Our target is a PilZ domain-containing protein from Planctomycetota: MAYITAKPQGTATRKPADIVREWLEQAASEGRPDHYSGKRKHPRIDWYAPAIVRVRAGQPDERAYYGQCSNLSTKGAAVRCSEGVPEGSIVVLHINDGEESVSAKVKHCSVGVGSYLLGLEFLLDAT

And here is the 65-residue minibinder we start from: PARSFRLTPRAIRQIARFFRRQARAFYELYLRNGSFSDEERREFEQFKRDKAAFRRAVRRVRRRR

Backbone model:
Amino acid sequence: MAYITAKPQGTATRKPADIVREWLEQAASEGRPDHYSGKRKHPRIDWYAPAIVRVRAGQPDERAYYGQCSNLSTKGAAVRCSEGVPEGSIVVLHINDGEESVSAKVKHCSVGVGSYLLGLEFLLDAT
Amino acid sequence: PARSFRLTPRAIRQIARFFRRQARAFYELYLRNGSFSDEERREFEQFKRDKAAFRRAVRRVRRRR
Repeated sequence: MAYITAKPQGTATRKPADIVREWLEQAASEGRPDHYSGKRKHPRIDWYAPAIVRVRAGQPDERAYYGQCSNLSTKGAAVRCSEGVPEGSIVVLHINDGEESVSAKVKHCSVGVGSYLLGLEFLLDAT
Repeated sequence: PARSFRLTPRAIRQIARFFRRQARAFYELYLRNGSFSDEERREFEQFKRDKAAFRRAVRRVRRRR
């Protein structure tokens, strides 16, 4: 027997997974279809978009780091950033020019040339 | 604010500063080593793509205004 559970949603806030889906749809609509061909098990979209990574968001010592998203998937994003963020940290990610953001865990922080590459895993369960 | 653009004038300045720092780091790396490794070459190509994409994003924001 099929049943539907209506999940409560705030009028001004969407679920993180819905925000990520919108980002992926926006990336696809902006002309990157070859990376969205369906040849891959998990589509990676090379979507070169400006990004902001907020560390300690909502605290007095909050910092905003500026960078670029280089790819996006349903599970995470790669962001090249001017400052390093320790692995395990929880950050808030803004991509492109939207108001919406998604919390993420820093899985990897690799030193690049004059930069840091952050591997971010989205926190899709809003706890 | 009428729109939530992450490409405010301040954000544009900060991202541009970041690109300049990366460019200097690549230049200094090349001066020290005489070449790029394959991994460094791939990173340099990514940097060039990121810079081009940033310039396009700035043009889009300016045209919307």

Let's walk across the site, which is mostly strands and loops. The binder's opening loop lies against target Pro50 and Glu99. Its first helix runs past target Tyr66 and Gln68 toward Val113, while its second covers target Tyr48, Pro50 and Arg80. Keep in mind that all the structures and binding effects here are computed, not measured. We compare each mutant with the best design so far, which I'll call the parent sequence.

## Mutant 1: Phe5Gly and Gln14Glu

We begin with Phe5Gly in the binder's loop and Gln14Glu in its first helix. Phe5 has no steady partner, and Gln14 rests against target Tyr66. For this pair, predicted binding goes up, so both edits carry forward.

Gly5 makes a backbone hydrogen bond to target His94, Glu14 stays on Tyr66, and binder Arg6 gains a salt bridge to target Asp97. Glycine's flexibility may help the loop settle, though either edit could be responsible.

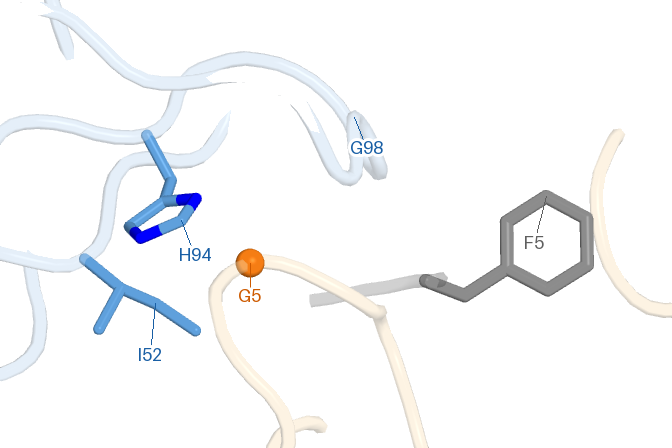
Phe5Gly near target Ile52, His94 and Gly98, with the old binder laid onto the new pose, the old side chain gray, the new one orange and target residues blue. Throughout, dashed lines are the polar contacts of just the one model drawn; the text goes by what most predictions agree on, which may be fewer bonds.

## Mutant 2: Arg3Lys and Gln46Asp

Arg3, in the loop, holds no lasting contact, while Gln46, in the second helix, hydrogen-bonds to target Ser70 and Arg80. Against the target, the variant with Arg3Lys and Gln46Asp is predicted to perform better than the parent sequence. We keep both.

Asp46 forms a salt bridge with Arg80, and it touches and hydrogen-bonds to target Tyr48. Lys3 only grazes target His94, so the new charge pair is the likelier explanation.

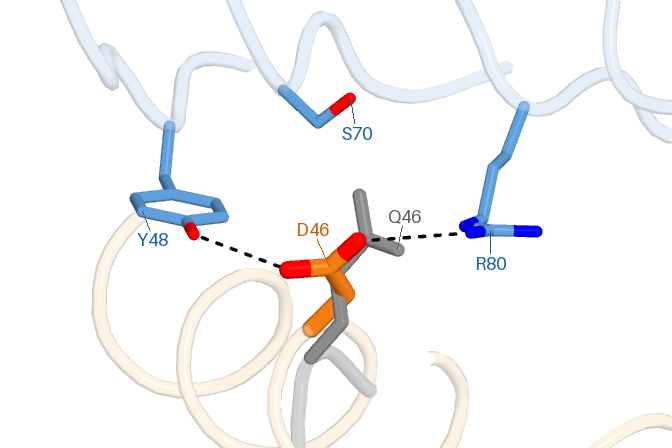
Gln46Asp with target Tyr48, Ser70 and Arg80.

## Mutant 3: Phe26Leu and Ala57Thr

Now we have an edit in each helix, where Phe26 leans on target Val113 and Ala57 on target Pro50. The binder with Phe26Leu and Ala57Thr roughly matches the parent sequence in predicted binding, and the parent stays.

Both replacements keep those partners, and contacts elsewhere are traded. Leucine seems an adequate nonpolar neighbor for valine.

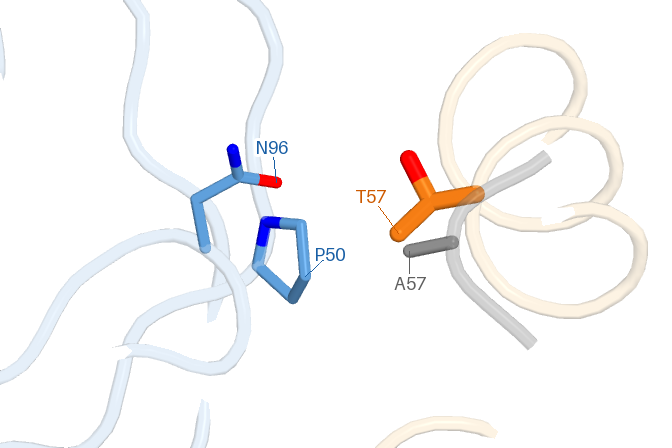
Ala57Thr beside target Pro50 and Asn96.

## Mutant 4: Ala11Leu and Phe54Asn

Ala11, in the first helix, sits against target Tyr66, and Phe54, in the second, brushes target Pro50 and Gln68. With Ala11Leu and Phe54Asn, the modelled complex holds less tightly than the parent's, so we drop them.

Leu11 reaches target Pro50, Ile52, Tyr66, Asn96 and Asp97. But the binder shifts, and its Arg6 loses salt bridges to target Asp97 and Glu99. The extra bulk may be displacing the loop.

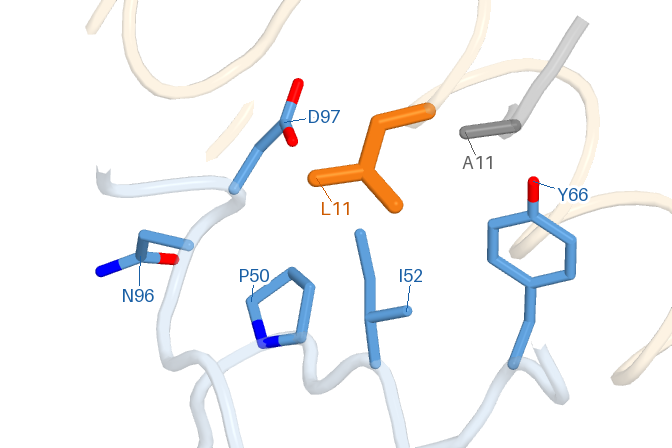
Ala11Leu among target Pro50, Ile52, Tyr66, Asn96 and Asp97.

## Mutant 5: Ser4Ala and Glu43Asp

Loop residue Ser4 hardly meets target His94. Glu43, in the second helix, pairs with target Arg80, touches Gly112 and Val113, and hydrogen-bonds to the Val113 backbone. With Ser4Ala and Glu43Asp, predicted binding goes down sharply.

Ala4 makes only faint contact. Asp43 keeps the salt bridge but loses the target's loop, probably because it is one carbon shorter.

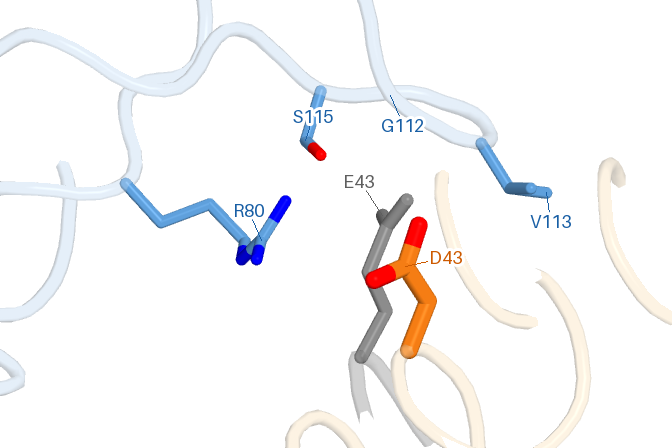
Glu43Asp with target Arg80, Gly112, Val113 and Ser115.

## Mutant 6: Arg6Tyr and Glu14Ile

These edits each remove a charge. Arg6 pairs with target Asp97 and Glu99, and Glu14 lies on target Tyr66. Against the target, this mutant is predicted to perform far worse than the parent sequence.

Tyr6 finds target Ile52 and His94 and makes a backbone hydrogen bond to Asp97, while Ile14 remains on Tyr66. Tyrosine cannot replace the salt bridges, which may explain part of the loss.

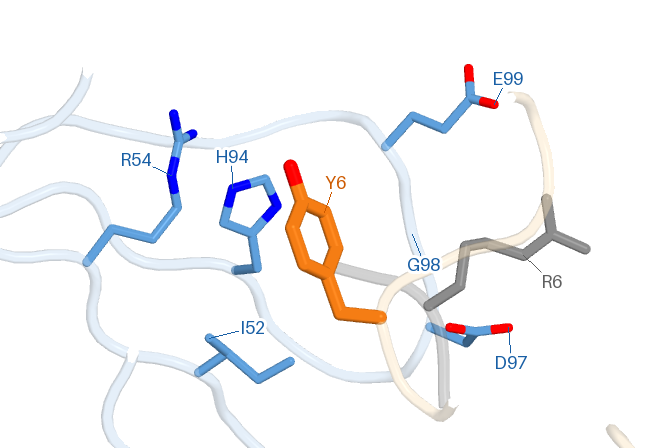
Arg6Tyr with target Ile52, Arg54, His94, Asp97, Gly98 and Glu99.

## Mutant 7: Phe26Val and Glu43Leu

Both Phe26 and Glu43 touch target Val113, and Glu43 also bonds to its backbone and to target Arg80. The binder with Phe26Val and Glu43Leu is expected to underperform the parent sequence by a wide margin.

No reliable bound structure emerges, so we cannot read new contacts. Leucine's side chain can form neither of glutamate's polar interactions, a plausible cause, though the smaller Val26 may contribute.

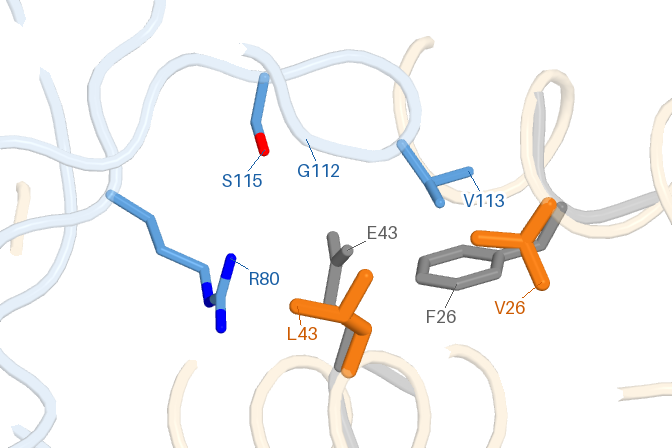
Glu43Leu and Phe26Val laid onto the earlier design's pose, near target Arg80, Gly112, Val113 and Ser115.

## Mutant 8: Gly5Arg and Ile15Leu

Recall that Gly5 has a backbone hydrogen bond to target His94. Ile15, in the first helix, rests on target Tyr66. With Gly5Arg and Ile15Leu, the complex is predicted to be less tight than the parent's.

Arg5 moves to target Asn96, and Leu15 to target Pro50 and Gly67. The His94 bond disappears, as do binder Arg6's salt bridges, suggesting that the loop's arrangement depends on glycine.

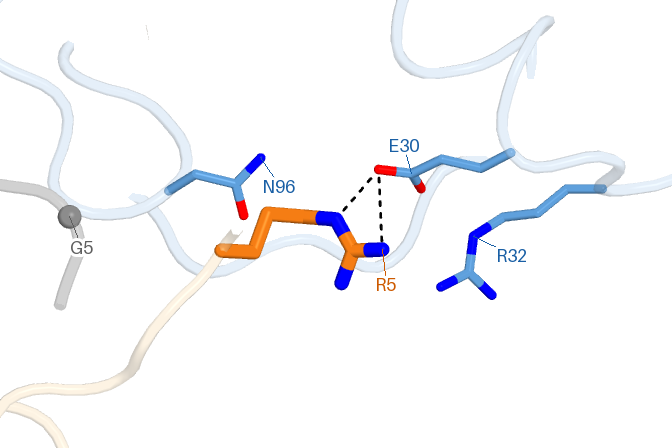
Gly5Arg near target Glu30, Arg32 and Asn96, with the old binder laid onto the new pose.

## Mutant 9: Lys3Arg and Phe18Leu

Lys3 just skims target His94, whereas Phe18, in the first helix, nestles among target Gly67, Arg80, Cys81, Ser82 and Ser115. With Lys3Arg and Phe18Leu, computed binding goes down.

Arg3 has no regular partner, and Leu18 retains only Cys81 and Ser82. A broad, flat ring probably fills this patch better than leucine can.

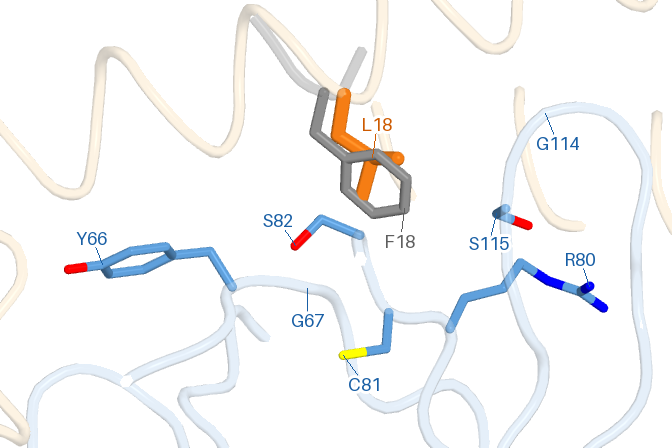
Phe18Leu with target Tyr66, Gly67, Arg80, Cys81, Ser82, Gly114 and Ser115.

## Mutant 10: Glu14Gln and Arg49Tyr

Here each old residue lies on a target tyrosine: Glu14 on Tyr66, and Arg49, from the second helix, on Tyr48. The variant with Glu14Gln and Arg49Tyr is predicted to perform far worse against the target than the parent sequence.

Its placement is too uncertain for contacts to explain why. The starting design docks with Gln14, so we might suspect crowding by Tyr49, but the lost charge at position 14 could matter too.

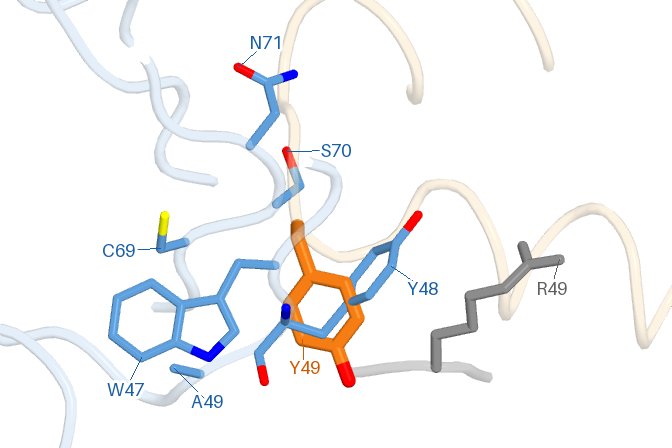
Arg49Tyr laid onto the earlier design's pose, near target Trp47, Tyr48, Ala49, Cys69, Ser70 and Asn71.

## Mutant 11: Asp46Glu and Arg49Val

Asp46 and Arg49 both touch target Tyr48, and Asp46 also hydrogen-bonds to it and pairs with target Arg80. The binder with Asp46Glu and Arg49Val about matches the parent sequence in the prediction, so the parent stands.

Both new residues still touch Tyr48, and Glu46 keeps the salt bridge without the hydrogen bond. Apparently either acid can serve at 46, and position 49 can do without a charge.

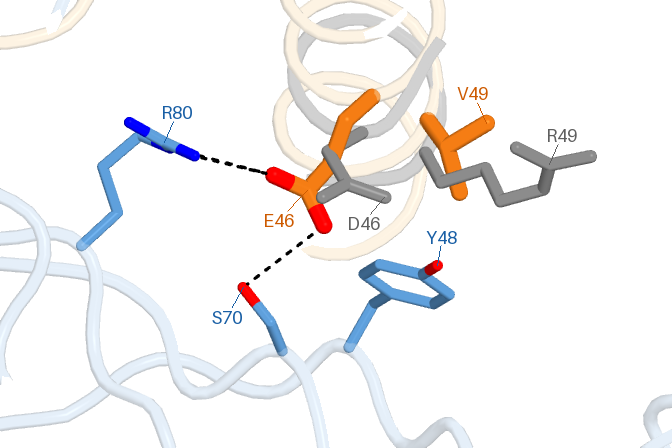
Asp46Glu and Arg49Val with target Tyr48, Ser70 and Arg80.

## Mutant 12: Glu43Asp and Phe54Tyr

Glu43Asp returns, now with Phe54Tyr. Glu43 spans target Arg80, Gly112 and Val113, while Phe54 lightly meets target Pro50 and Gln68. The modelled complex holds far less tightly than the parent's.

Tyr54 only grazes Gln68. Again Asp43 keeps just the salt bridge, and binder Asp46 loses its hydrogen bond to target Tyr48. Seeing this with different companion edits points toward the shortened side chain at 43.

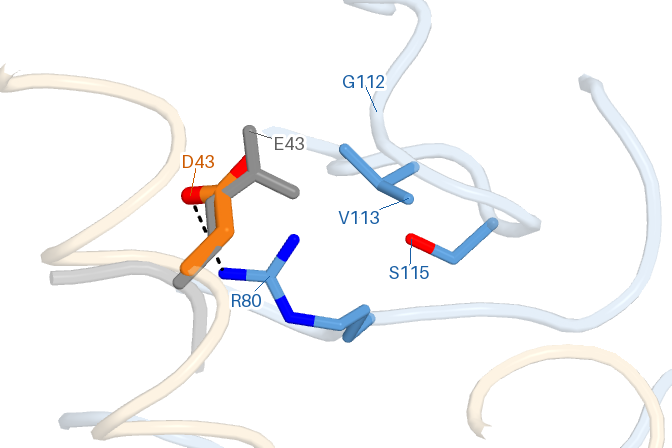
Glu43Asp beside target Arg80, Gly112, Val113 and Ser115.

## Mutant 13: Phe18Ile and Glu40Val

Phe18 occupies its patch around target Cys81, and Glu40, in the second helix, scarcely reaches target Val113. With Phe18Ile and Glu40Val, predicted binding falls.

Val40 now rests on Val113, but Ile18 touches only target Tyr66 and Ser82. As with leucine, a branched side chain seems a poor substitute for the ring.

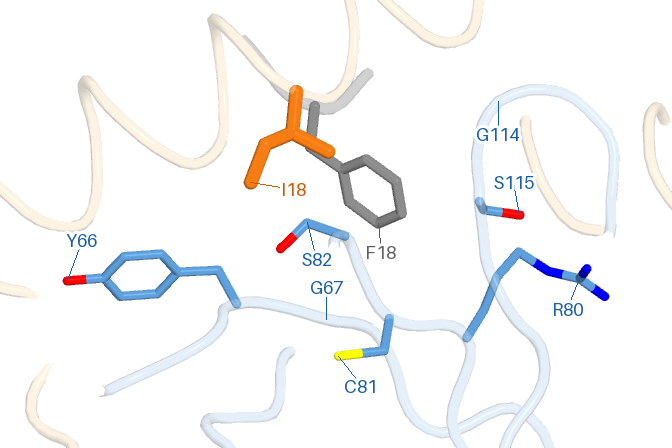
Phe18Ile with target Tyr66, Gly67, Arg80, Cys81, Ser82, Gly114 and Ser115.

## Mutant 14: Glu14Arg and Val61Lys

Both edits add positive charge. Glu14 lies against target Tyr66, and Val61, late in the second helix, against target Asp97. Against the target, this mutant is expected to fare far worse than the parent sequence.

Lys61 gains a salt bridge to Asp97 and Arg14 stays on Tyr66, yet binder Arg21 loses its hold on target Ser82 and Gly114. Reversing the charge at 14 may unsettle this arginine-rich helix.

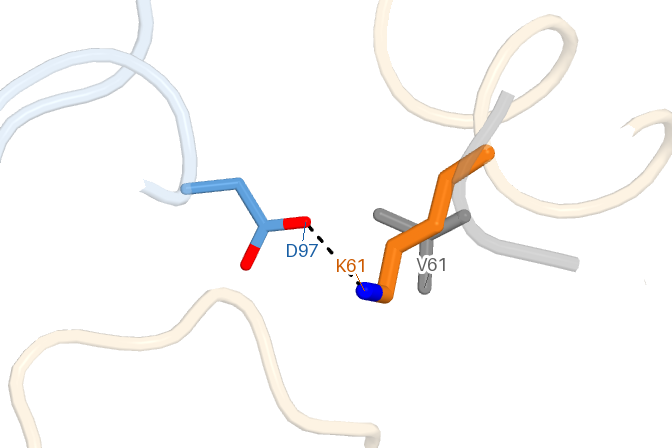
Val61Lys beside target Asp97.

## Mutant 15: Arg21Gln and Ala25Tyr

In the first helix, Arg21 touches target Ser82 and hydrogen-bonds to the backbone there and at Gly114. Ala25 sits on target Val113. The binder with Arg21Gln and Ala25Tyr falls far short of the parent sequence in predicted binding.

Tyr25 covers Val113 and Gly114, but Gln21 finds no stable contact. Arginine's long reach is probably missed, though the bulky tyrosine could also interfere.

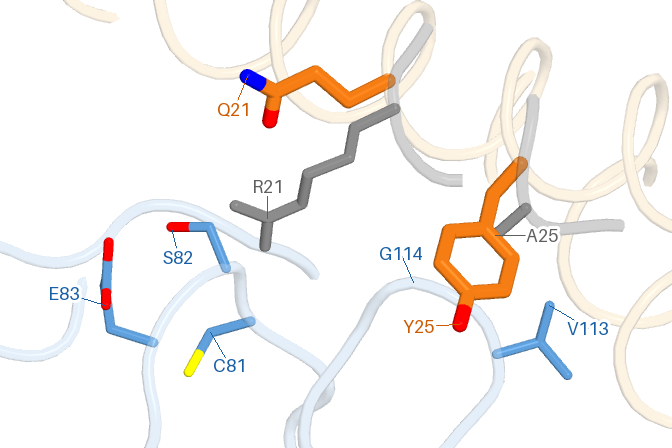
Arg21Gln and Ala25Tyr with target Cys81, Ser82, Glu83, Val113 and Gly114.

## Mutant 16: Leu7Trp and Phe26Leu

Loop residue Leu7 touches target Pro50 and Asp97, with a backbone hydrogen bond to the latter. Phe26 leans on target Val113. With Leu7Trp and Phe26Leu, the computed complex is much less tight than the parent's.

Those contacts survive and Trp7 adds target Asn96, although binder Phe18 loses target Gly67. That hardly explains so large a drop. Because Phe26Leu is tolerated in mutant 3, tryptophan is the likelier cause.

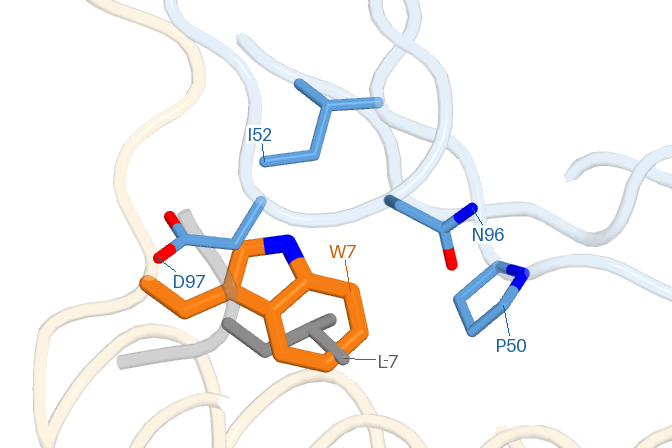
Leu7Trp among target Pro50, Ile52, Asn96 and Asp97.

## Mutant 17: Glu43Gln and Val61Ala

Glu43Gln removes the charge from the residue linking target Arg80 and Val113, while Val61Ala trims a side chain resting on target Asp97. Predicted binding stays about where it is, and we keep the parent sequence.

Ala61 only brushes Asp97. Gln43 loses the salt bridge but preserves the hydrogen bond to the Val113 backbone, the reverse of aspartate. So that bond may matter more than charge, although binder Asp50 now pairs with Arg80 and could compensate.

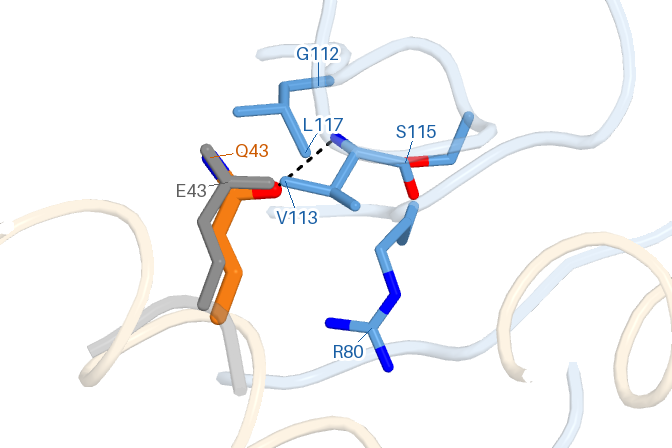
Glu43Gln with target Arg80, Gly112, Val113, Ser115 and Leu117.

## Mutant 18: Arg6Thr and Leu7Glu

Back in the loop, Arg6 pairs with target Asp97 and Glu99, and Leu7 contacts target Pro50 and Asp97. The variant with Arg6Thr and Leu7Glu is predicted to perform far worse than the parent sequence.

We get no trustworthy binding arrangement. Removing a positive charge and adding a negative one beside an acidic target loop plausibly turns attraction into repulsion.

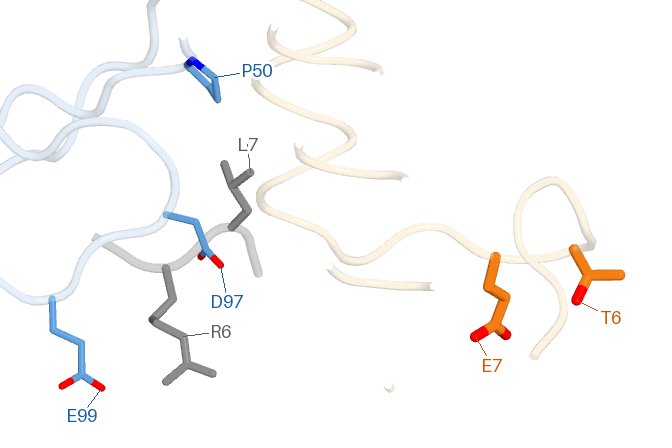
Arg6Thr and Leu7Glu laid onto the earlier design's pose, near target Pro50, Asp97 and Glu99.

## Mutant 19: Ile15His and Asp50Ala

Ile15 rests on target Tyr66, and binder Asp50, in the second helix, on target Gln68. The binder with Ile15His and Asp50Ala is predicted to outbind the parent sequence, and both edits carry forward.

His15 spans target Pro50 and Tyr66, while Ala50 stays on Gln68. Binder Arg21 gains a salt bridge to target Glu83, and binder Gln22 a hydrogen bond to Gln68, although binder Leu7 and Ala11 lose some packing. The histidine ring may fit better, or removing an interface charge may make burial easier. We cannot separate the two.

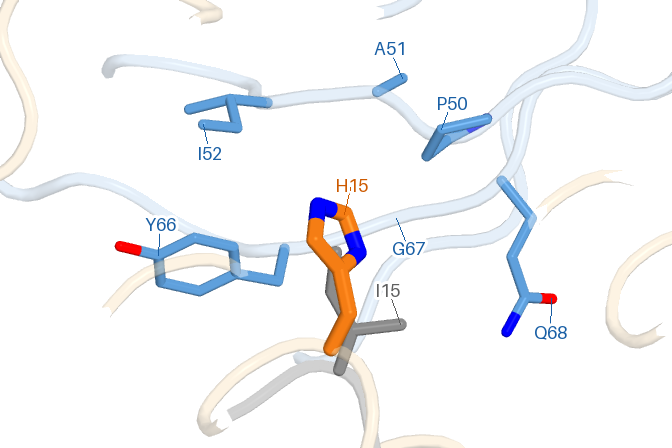
Ile15His with target Pro50, Ala51, Ile52, Tyr66, Gly67 and Gln68.

## What this target wants

Mutant 19 is our best design, with far better predicted binding than the start. It carries Arg3Lys, Phe5Gly, Gln14Glu, Ile15His, Gln46Asp and Asp50Ala.

Here is its sequence: PAKSGRLTPRAIREHARFFRRQARAFYELYLRNGSFSDEERREFEDFKRAKAAFRRAVRRVRRRR

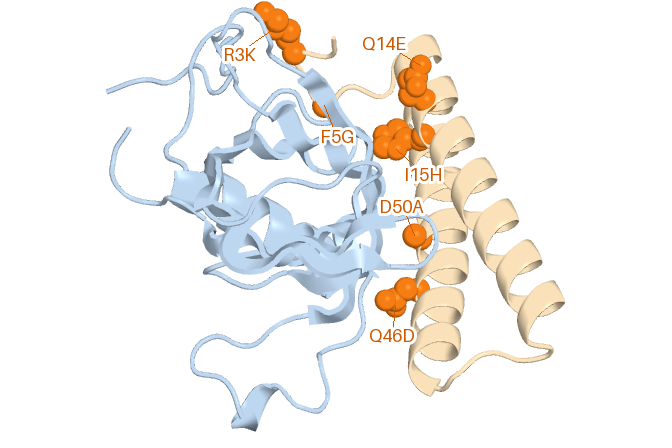
The whole final complex, with the target pale blue, the binder pale orange and side chains that differ from the start as orange spheres.

Since the edits come in pairs, what we take away about single positions is inference. In the binder's loop, the predictions favor glycine at 5, arginine at 6 facing the target's acidic Asp97 and Glu99, and leucine at 7. In the first helix, they favor glutamate at 14 and histidine at 15 against target Tyr66, phenylalanine at 18 in the patch around target Cys81, and arginine at 21 reaching the target's backbone.

In the second helix, they favor a polar side chain at 43 long enough to hydrogen-bond to target Val113, an acid at 46 for target Arg80, and alanine at 50. There appears to be room for leucine at 26, valine at 49 and alanine at 61.

Finally, the predictions argue against shortening 43 or making it nonpolar, removing the ring at 18, making the binder's loop acidic, and adding bulk at 7 or 11. On this target, they favor new contacts that leave the existing hydrogen bonds and snug packing largely in place.